# Reshaping a minibinder against a DUF1993 protein

An arginine sits on a loop of the target, offering a charged tip for salt bridges and a long stem for nonpolar contact. The target is a DUF1993 domain-containing protein from Burkholderiales, and the site also takes in a helical surface where valine, isoleucine, methionine and tryptophan mix with polar side chains. Facing it is a helical minibinder of 84 residues.

Target sequence: MSMTMHAASAALYGRMLRNLLTWLDKAEAHAVAKGFPSANYLVMRLAPDMLPFSQQVVVACEIARMGVARLGGLDLPPWTGKDDSLQVLRERVQDAISWITGVAPLQLADSAGMEIVLPQRKGDPLHFNGESFLQRWALPNFFFHATTTYALLRHAGVDLGKADFLGSIDKD

Starting binder: GMSLRMQVLDELMIFFFDEPEPISYETIMEIEVALEDEDDAIELIEKVIQSVKENNPEDDEDAQELIKALEKAKALVEEHKRNR

Co-folded model of the target and the binder:
Amino acid sequence: MSMTMHAASAALYGRMLRNLLTWLDKAEAHAVAKGFPSANYLVMRLAPDMLPFSQQVVVACEIARMGVARLGGLDLPPWTGKDDSLQVLRERVQDAISWITGVAPLQLADSAGMEIVLPQRKGDPLHFNGESFLQRWALPNFFFHATTTYALLRHAGVDLGKADFLGSIDKD
Amino acid sequence: GMSLRMQVLDELMIFFFDEPEPISYETIMEIEVALEDEDDAIELIEKVIQSVKENNPEDDEDAQELIKALEKAKALVEEHKRNR
Repeated sequence: MSMTMHAASAALYGRMLRNLLTWLDKAEAHAVAKGFPSANYLVMRLAPDMLPFSQQVVVACEIARMGVARLGGLDLPPWTGKDDSLQVLRERVQDAISWITGVAPLQLADSAGMEIVLPQRKGDPLHFNGESFLQRWALPNFFFHATTTYALLRHAGVDLGKADFLGSIDKD
Repeated sequence: GMSLRMQVLDELMIFFFDEPEPISYETIMEIEVALEDEDDAIELIEKVIQSVKENNPEDDEDAQELIKALEKAKALVEEHKRNR
């Protein structure tokens, strides 16, 4: 069976965001063991001109949610929490997983050829179909922020390795 | 078609994804919530536009790009209200 749009988007995002939850759990345990408030993670930046940790998590969730909503022609409920603690960020990730994995494969079945037009800050809008949107914009962008999230926690001394990033790879 | 919420988010989230300036994620969230009432959303967007103008020089390209996007978002809300 060839890869479906759902497998390449909603299912992939759900699995990766579940991995991210485990990184947050390890980060909390690390903060407790070292004796610092886990809120200190929220403001960490990989470089002075990059988004802080809290916003890296938020953007990863929003790229995933908005991408799936666009492919399915779905309305997206707003997140109403304040992203000011590791626990609330964990709740945001759980909320994103729940919404994304609640999207049925049939709802995305015809999205590969769907026209996608994205505005840019400068210049003409970008044009894709659903498949090229995922391949060229949404997935690379999601993994950029997910990887940056991982890297910030690893830099902070959280006991993360490649296995934590990949998660369970032998099922299915 | 995309919902009004998705259309507004398309115009505004590009400023958040790259850098936090000139608009914060919290401000985008406030606009998103305000979309439940078109008049409230229009009023909030106008206040945000005015704040950007007051806090940035007129020749600041990034601020002008944001003002254009906010004006587009406002126009989307206005059109939605007229077509309701």

All structures here are computed, and every verdict on binding is a prediction drawn from a modelled interface, not a measurement.

At the start, the binder's first helix lays Met6, Met13, Phe16 and Phe17 against the helical surface. Its second helix brings Tyr25 to target Arg92, and acidic residues on its fourth meet the target's loop arginine, Arg121, and neighbouring Lys122. Each mutant is made from, and compared with, the best design so far, called the incumbent.

## 1. D62Y

The replacement under evaluation is D62Y, and the mutant is predicted to bind about as tightly as the incumbent. Binder Asp62, on the fourth helix, forms a salt bridge with target Arg121. Tyrosine instead hydrogen-bonds to the arginine and rests against it, which plausibly repays the lost charge pairing and no more. Asp62 stays.

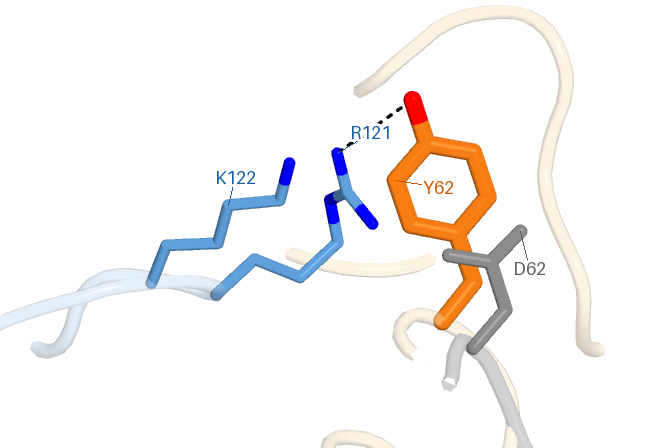
D62Y beside target Arg121 and Lys122, with the old side chain in gray, the new one in orange and the target's residues in blue. The close-ups each come from a single predicted structure, whose polar contacts are dashed; a bond that most other predictions lack is treated as absent in the text.

## 2. I14K

The I14K mutant engages the target about as strongly as the incumbent in the model. Ile14, on the binder's first helix, lies against target Gln120 and Arg121. Lysine keeps those contacts and adds target Pro119 but finds no salt bridge, so its hydrocarbon stem seems simply to stand in for isoleucine. The replacement is not kept.

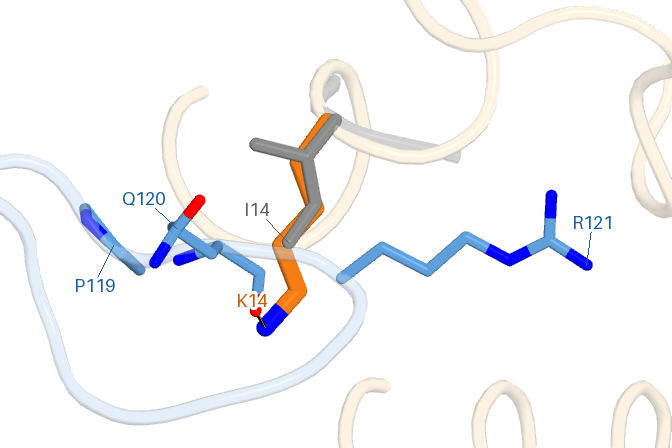
I14K beside target Pro119, Gln120 and Arg121.

## 3. M29Q

Between M29Q and the incumbent, the predicted advantage goes to the mutant. Met29, on the binder's second helix, leans on target Trp79, whereas glutamine hydrogen-bonds to the backbone of target Trp79 and Gly81. Loops often leave backbone groups unpaired, which may be why an amide suits this spot.

Elsewhere, binder Phe16 gains target Leu51, and binder Phe17 gains target Glu62 and Met66. Binder Asp62 and Glu65 lose their salt bridges to target Arg121, and binder Glu11 leaves target Pro119. M29Q is carried forward.

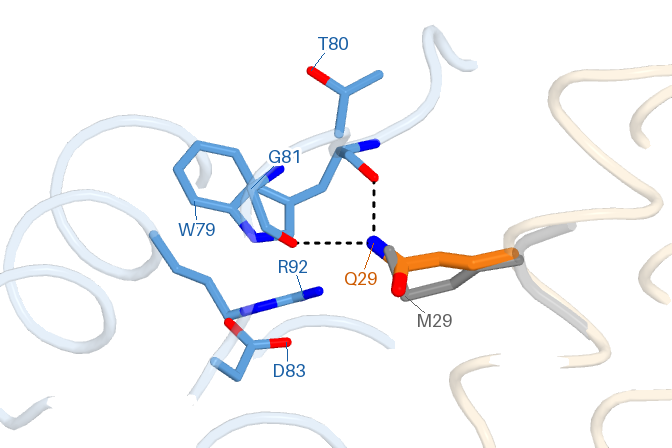
M29Q with target Trp79, Thr80, Gly81, Asp83 and Arg92.

## 4. I14P

Against the target, the I14P mutant is predicted to perform better than the incumbent. Proline keeps the isoleucine's contact with target Gln120 and gives up target Arg121, which regains its salt bridge with binder Asp62. Both isoleucine and lysine lie against that arginine, so the compact ring may leave it freer to pair. Proline could also alter the helix locally. I14P joins the incumbent.

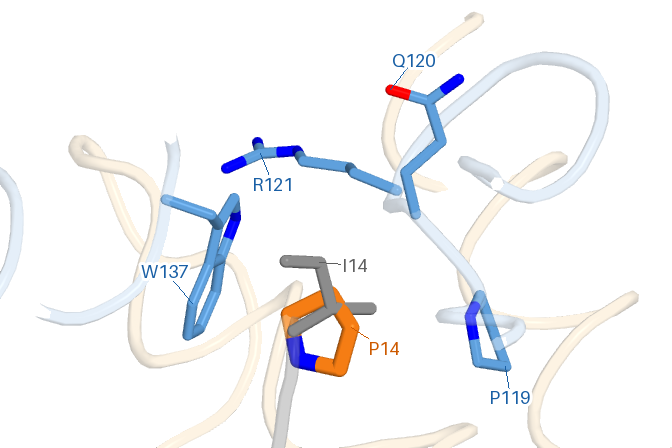
I14P with target Pro119, Gln120, Arg121 and Trp137.

## 5. R5K

The computed effect of R5K on binding is essentially null. Arg5, early in the binder's first helix, forms a salt bridge with target Asp75 and a hydrogen bond to the backbone of target Leu76. Lysine retains only the backbone bond, suggesting that this salt bridge adds little. Arg5 remains.

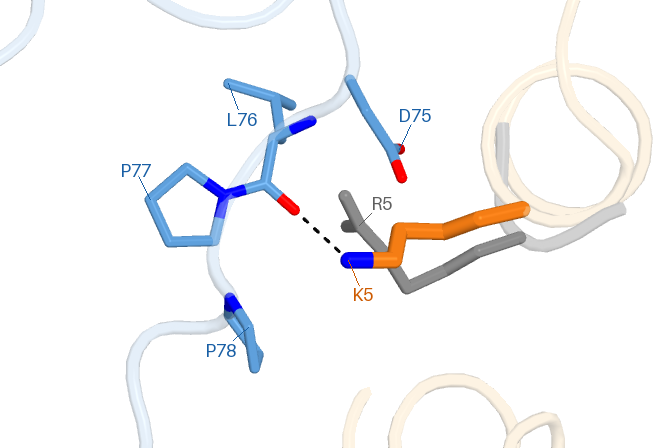
R5K with target Asp75, Leu76, Pro77 and Pro78.

## 6. D10E, M13F and F16Y

Here D10E, M13F and F16Y are evaluated together, and the result is a predicted looser binder than the incumbent. All lie on the binder's first helix. Glu10 preserves the aspartate's salt bridge with target Arg70. Phe13 keeps target Met66 but trades target Glu62 for Ile63 and Trp137. Tyr16 merely grazes target Val59 and Met66, where phenylalanine nestles among target Leu51, Gln55, Val58 and Val59.

Binder Phe17 also loses target Glu62 and Met66. The bulkier side chains may crowd this face, though no single replacement can be blamed. None is kept.

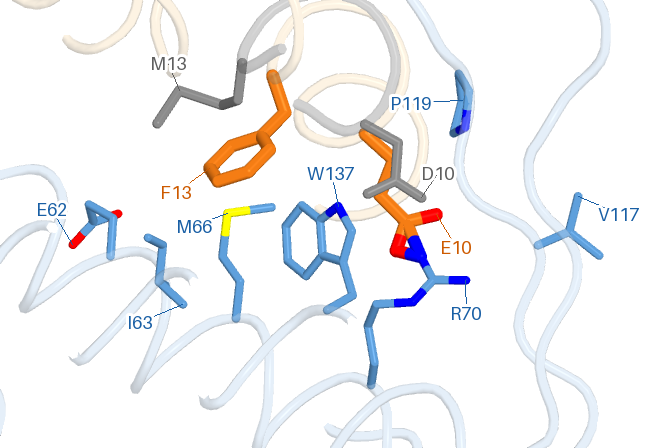
D10E and M13F with target Glu62, Ile63, Met66, Arg70, Pro119 and Trp137.

## 7. Q7K and F16H

The mutant carrying Q7K and F16H is expected to engage the target about as strongly as the incumbent. Binder position 7, on the first helix, makes no lasting contact in either form. His16 gives up phenylalanine's contacts with target Leu51, Val58 and Val59 but stays against target Gln55 and hydrogen-bonds to it. That bond may offset the lost nonpolar contact. The incumbent stands.

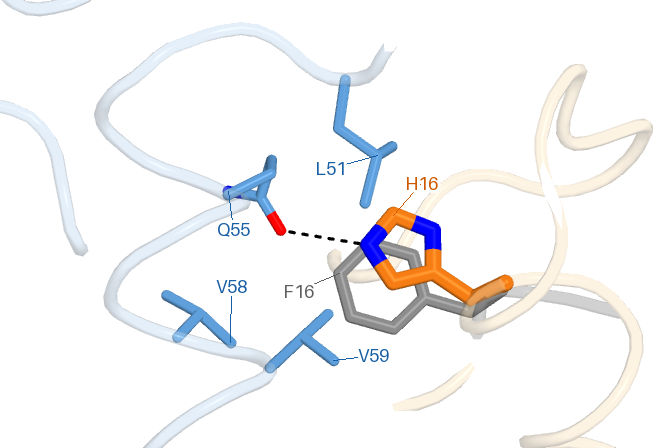
F16H with target Leu51, Gln55, Val58 and Val59.

## 8. F16W and E61D

F16W with E61D against the incumbent is a predicted tie. Binder Trp16 loses target Leu51, keeps Val58 and Val59, reaches Glu62 and hydrogen-bonds to Gln55. Like histidine, tryptophan has a ring nitrogen able to bond with an amide, which may help it fit. On the binder's fourth helix, the shorter Asp61 maintains the salt bridge with target Lys122. Neither replacement is adopted.

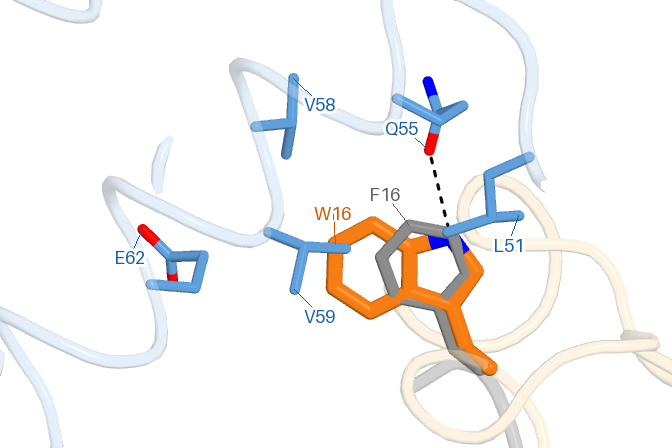
F16W with target Leu51, Gln55, Val58, Val59 and Glu62.

## 9. L9F, F16Y and D18S

With L9F, F16Y and D18S, the mutant performs worse than the incumbent in the model. On the binder's first helix, Phe9 settles against target Met66, which leucine only brushes. Ser18 hydrogen-bonds to target Arg121, replacing the aspartate's backbone bond and close contact. Tyr16 abandons phenylalanine's site for target Glu62, while binder Met13 shifts from target Glu62 and Met66 to Leu118.

Both mutants with Tyr16 lose ground, and in both the ring leaves its site. Its hydroxyl may be hard to accommodate, but F16Y is not tested alone. The set is dropped.

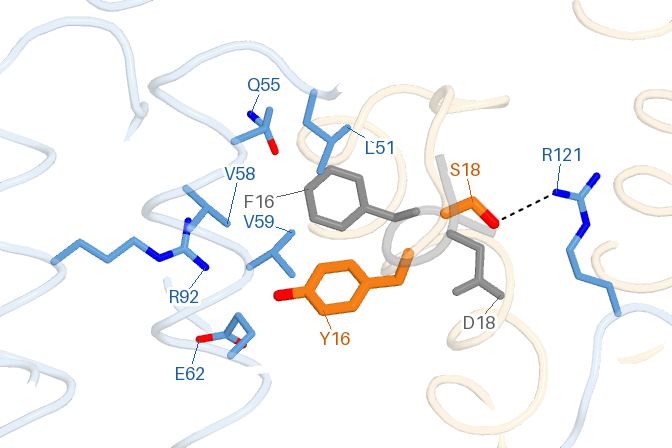
F16Y and D18S with target Leu51, Gln55, Val58, Val59, Glu62 and Arg121.

## 10. E32A and Q50E

The predicted effect of E32A with Q50E is favorable. Glu32, on the binder's second helix, rests on target Pro78, which alanine only skims. Position 50, on the third helix, has no stable contact before or after. Binder Ser3 gains contact with target Asp75 and binder Met6 with target Met66 and Ala69, while binder Glu19 loses a hydrogen bond to target Gln56.

Removing a charge beside a nonpolar proline might help the binder settle, but the two replacements cannot be separated. Both are carried forward.

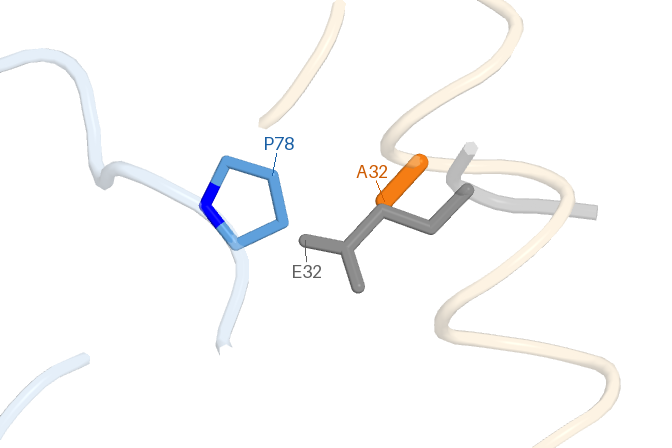
E32A beside target Pro78.

## 11. D37N

The replacement examined is D37N, and it yields a modelled binder about as tight as the incumbent. This binder loop position makes no persistent target contact as either aspartate or asparagine, consistent with its charge mattering little. Asp37 is retained.

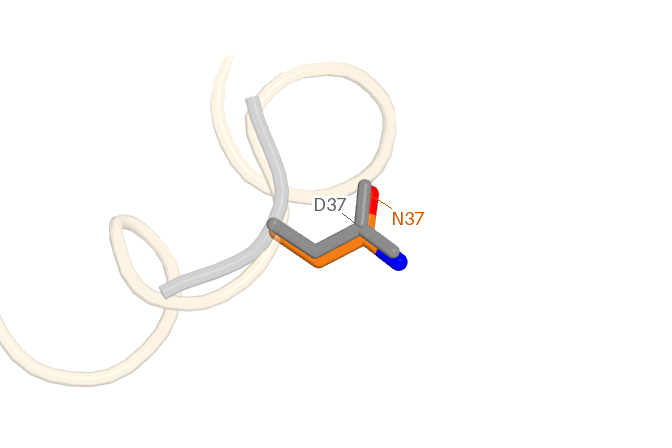
D37N, with no target residue near enough to draw.

## 12. E65W

The E65W mutant is predicted to hold the target about as strongly as the incumbent. Glu65, on the binder's fourth helix, lies against target Lys122. Tryptophan extends that contact to target Gly123, while the backbone of binder Asp18 loses its hydrogen bond to target Arg121. Gain and loss may cancel, and the replacement is set aside.

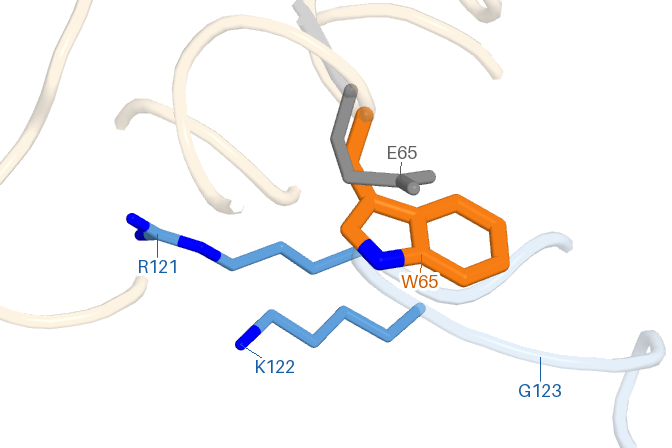
E65W with target Arg121, Lys122 and Gly123.

## 13. Y25E

Between Y25E and the incumbent, the predicted advantage goes to the incumbent by a wide margin. Tyr25, on the binder's second helix, sits against target Val58, Glu62 and Arg92 and hydrogen-bonds to Glu62 and Arg92. The mutant cannot be placed reliably on the target, so its contacts are unknown. Glutamate removes the ring and would put a negative charge near target Glu62, either of which could explain the loss. Tyr25 stays.

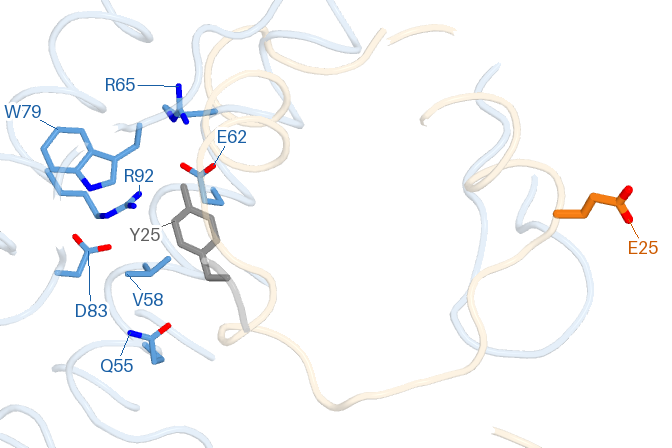
Y25E laid onto the earlier design's pose, with target Gln55, Val58, Glu62, Arg65, Trp79, Asp83 and Arg92.

## 14. L9Y, P20L and D37N

The mutant combining L9Y, P20L and D37N is predicted to outperform the incumbent. Binder Tyr9 presses against target Met66 and Leu76, which leucine hardly reaches. In the loop after the first helix, Leu20 lies along target Arg121, replacing a hydrogen bond from the proline's backbone. Binder Asp18 swaps its own backbone bond to that arginine for a salt bridge, and binder Glu19 gains target His145 and a hydrogen bond to target Gln56.

Binder Asn37 still has no steady contact and is neutral alone, so the gain probably comes from L9Y, P20L or both. All three enter the incumbent.

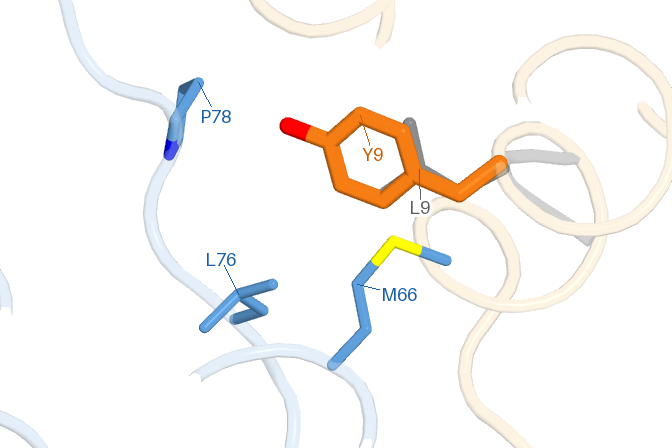
L9Y with target Met66, Leu76 and Pro78.

## 15. P22L

The computed effect of P22L on binding is favorable. Neither proline nor leucine at this binder loop position keeps in touch with the target, so direct contacts do not explain the result. Binder Phe17 gains target Glu62 and binder Asp18 closes against target Arg121, while binder Met6 loses target Met66 and binder Gln29 loses target Trp79. Removing proline may let the loop relax. P22L is kept.

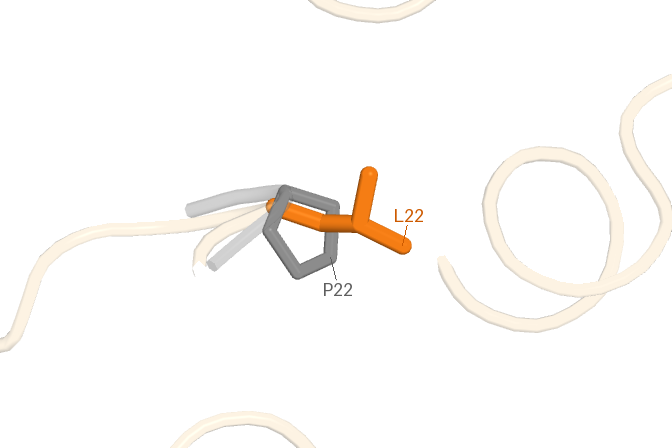
P22L, with no target residue close enough to show.

## What this target wants

The best design carries L9Y, I14P, P20L, P22L, M29Q, E32A, D37N and Q50E. It is predicted to bind far better than the starting design, and its interface is modelled with confidence.

Final binder: GMSLRMQVYDELMPFFFDELELISYETIQEIAVALENEDDAIELIEKVIESVKENNPEDDEDAQELIKALEKAKALVEEHKRNR

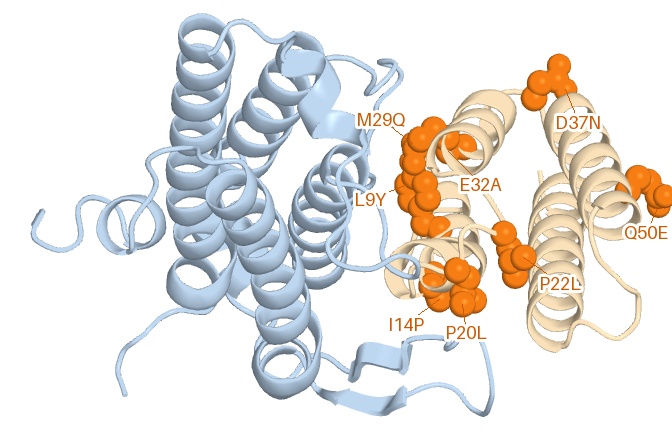
The final complex, with the target in pale blue, the binder in pale orange and side chains that differ from the start as orange spheres.

The predictions favor a largely nonpolar first-helix face, with binder Met6, Tyr9, Met13, Phe16 and Phe17 covering the target around Val59, Ile63, Met66 and Leu76. They also favor Tyr25, which offers both a ring and a hydroxyl to target Glu62 and Arg92. Around this core, the best design matches charges: binder Asp10 meets target Arg70, binder Asp18 and Asp62 meet target Arg121, and binder Glu61 meets target Lys122.

The preferred binder also has leucines at loop positions 20 and 22, a small residue at 32, proline at 14 and glutamine at 29. The last two help when introduced, although neither holds a steady contact in the final model.

Above all, the predictions argue against glutamate at binder position 25. They also caution against tyrosine at 16, seen only in combinations, whereas histidine and tryptophan appear tolerated there. Aromatic replacements at 62 and 65 bring no expected gain.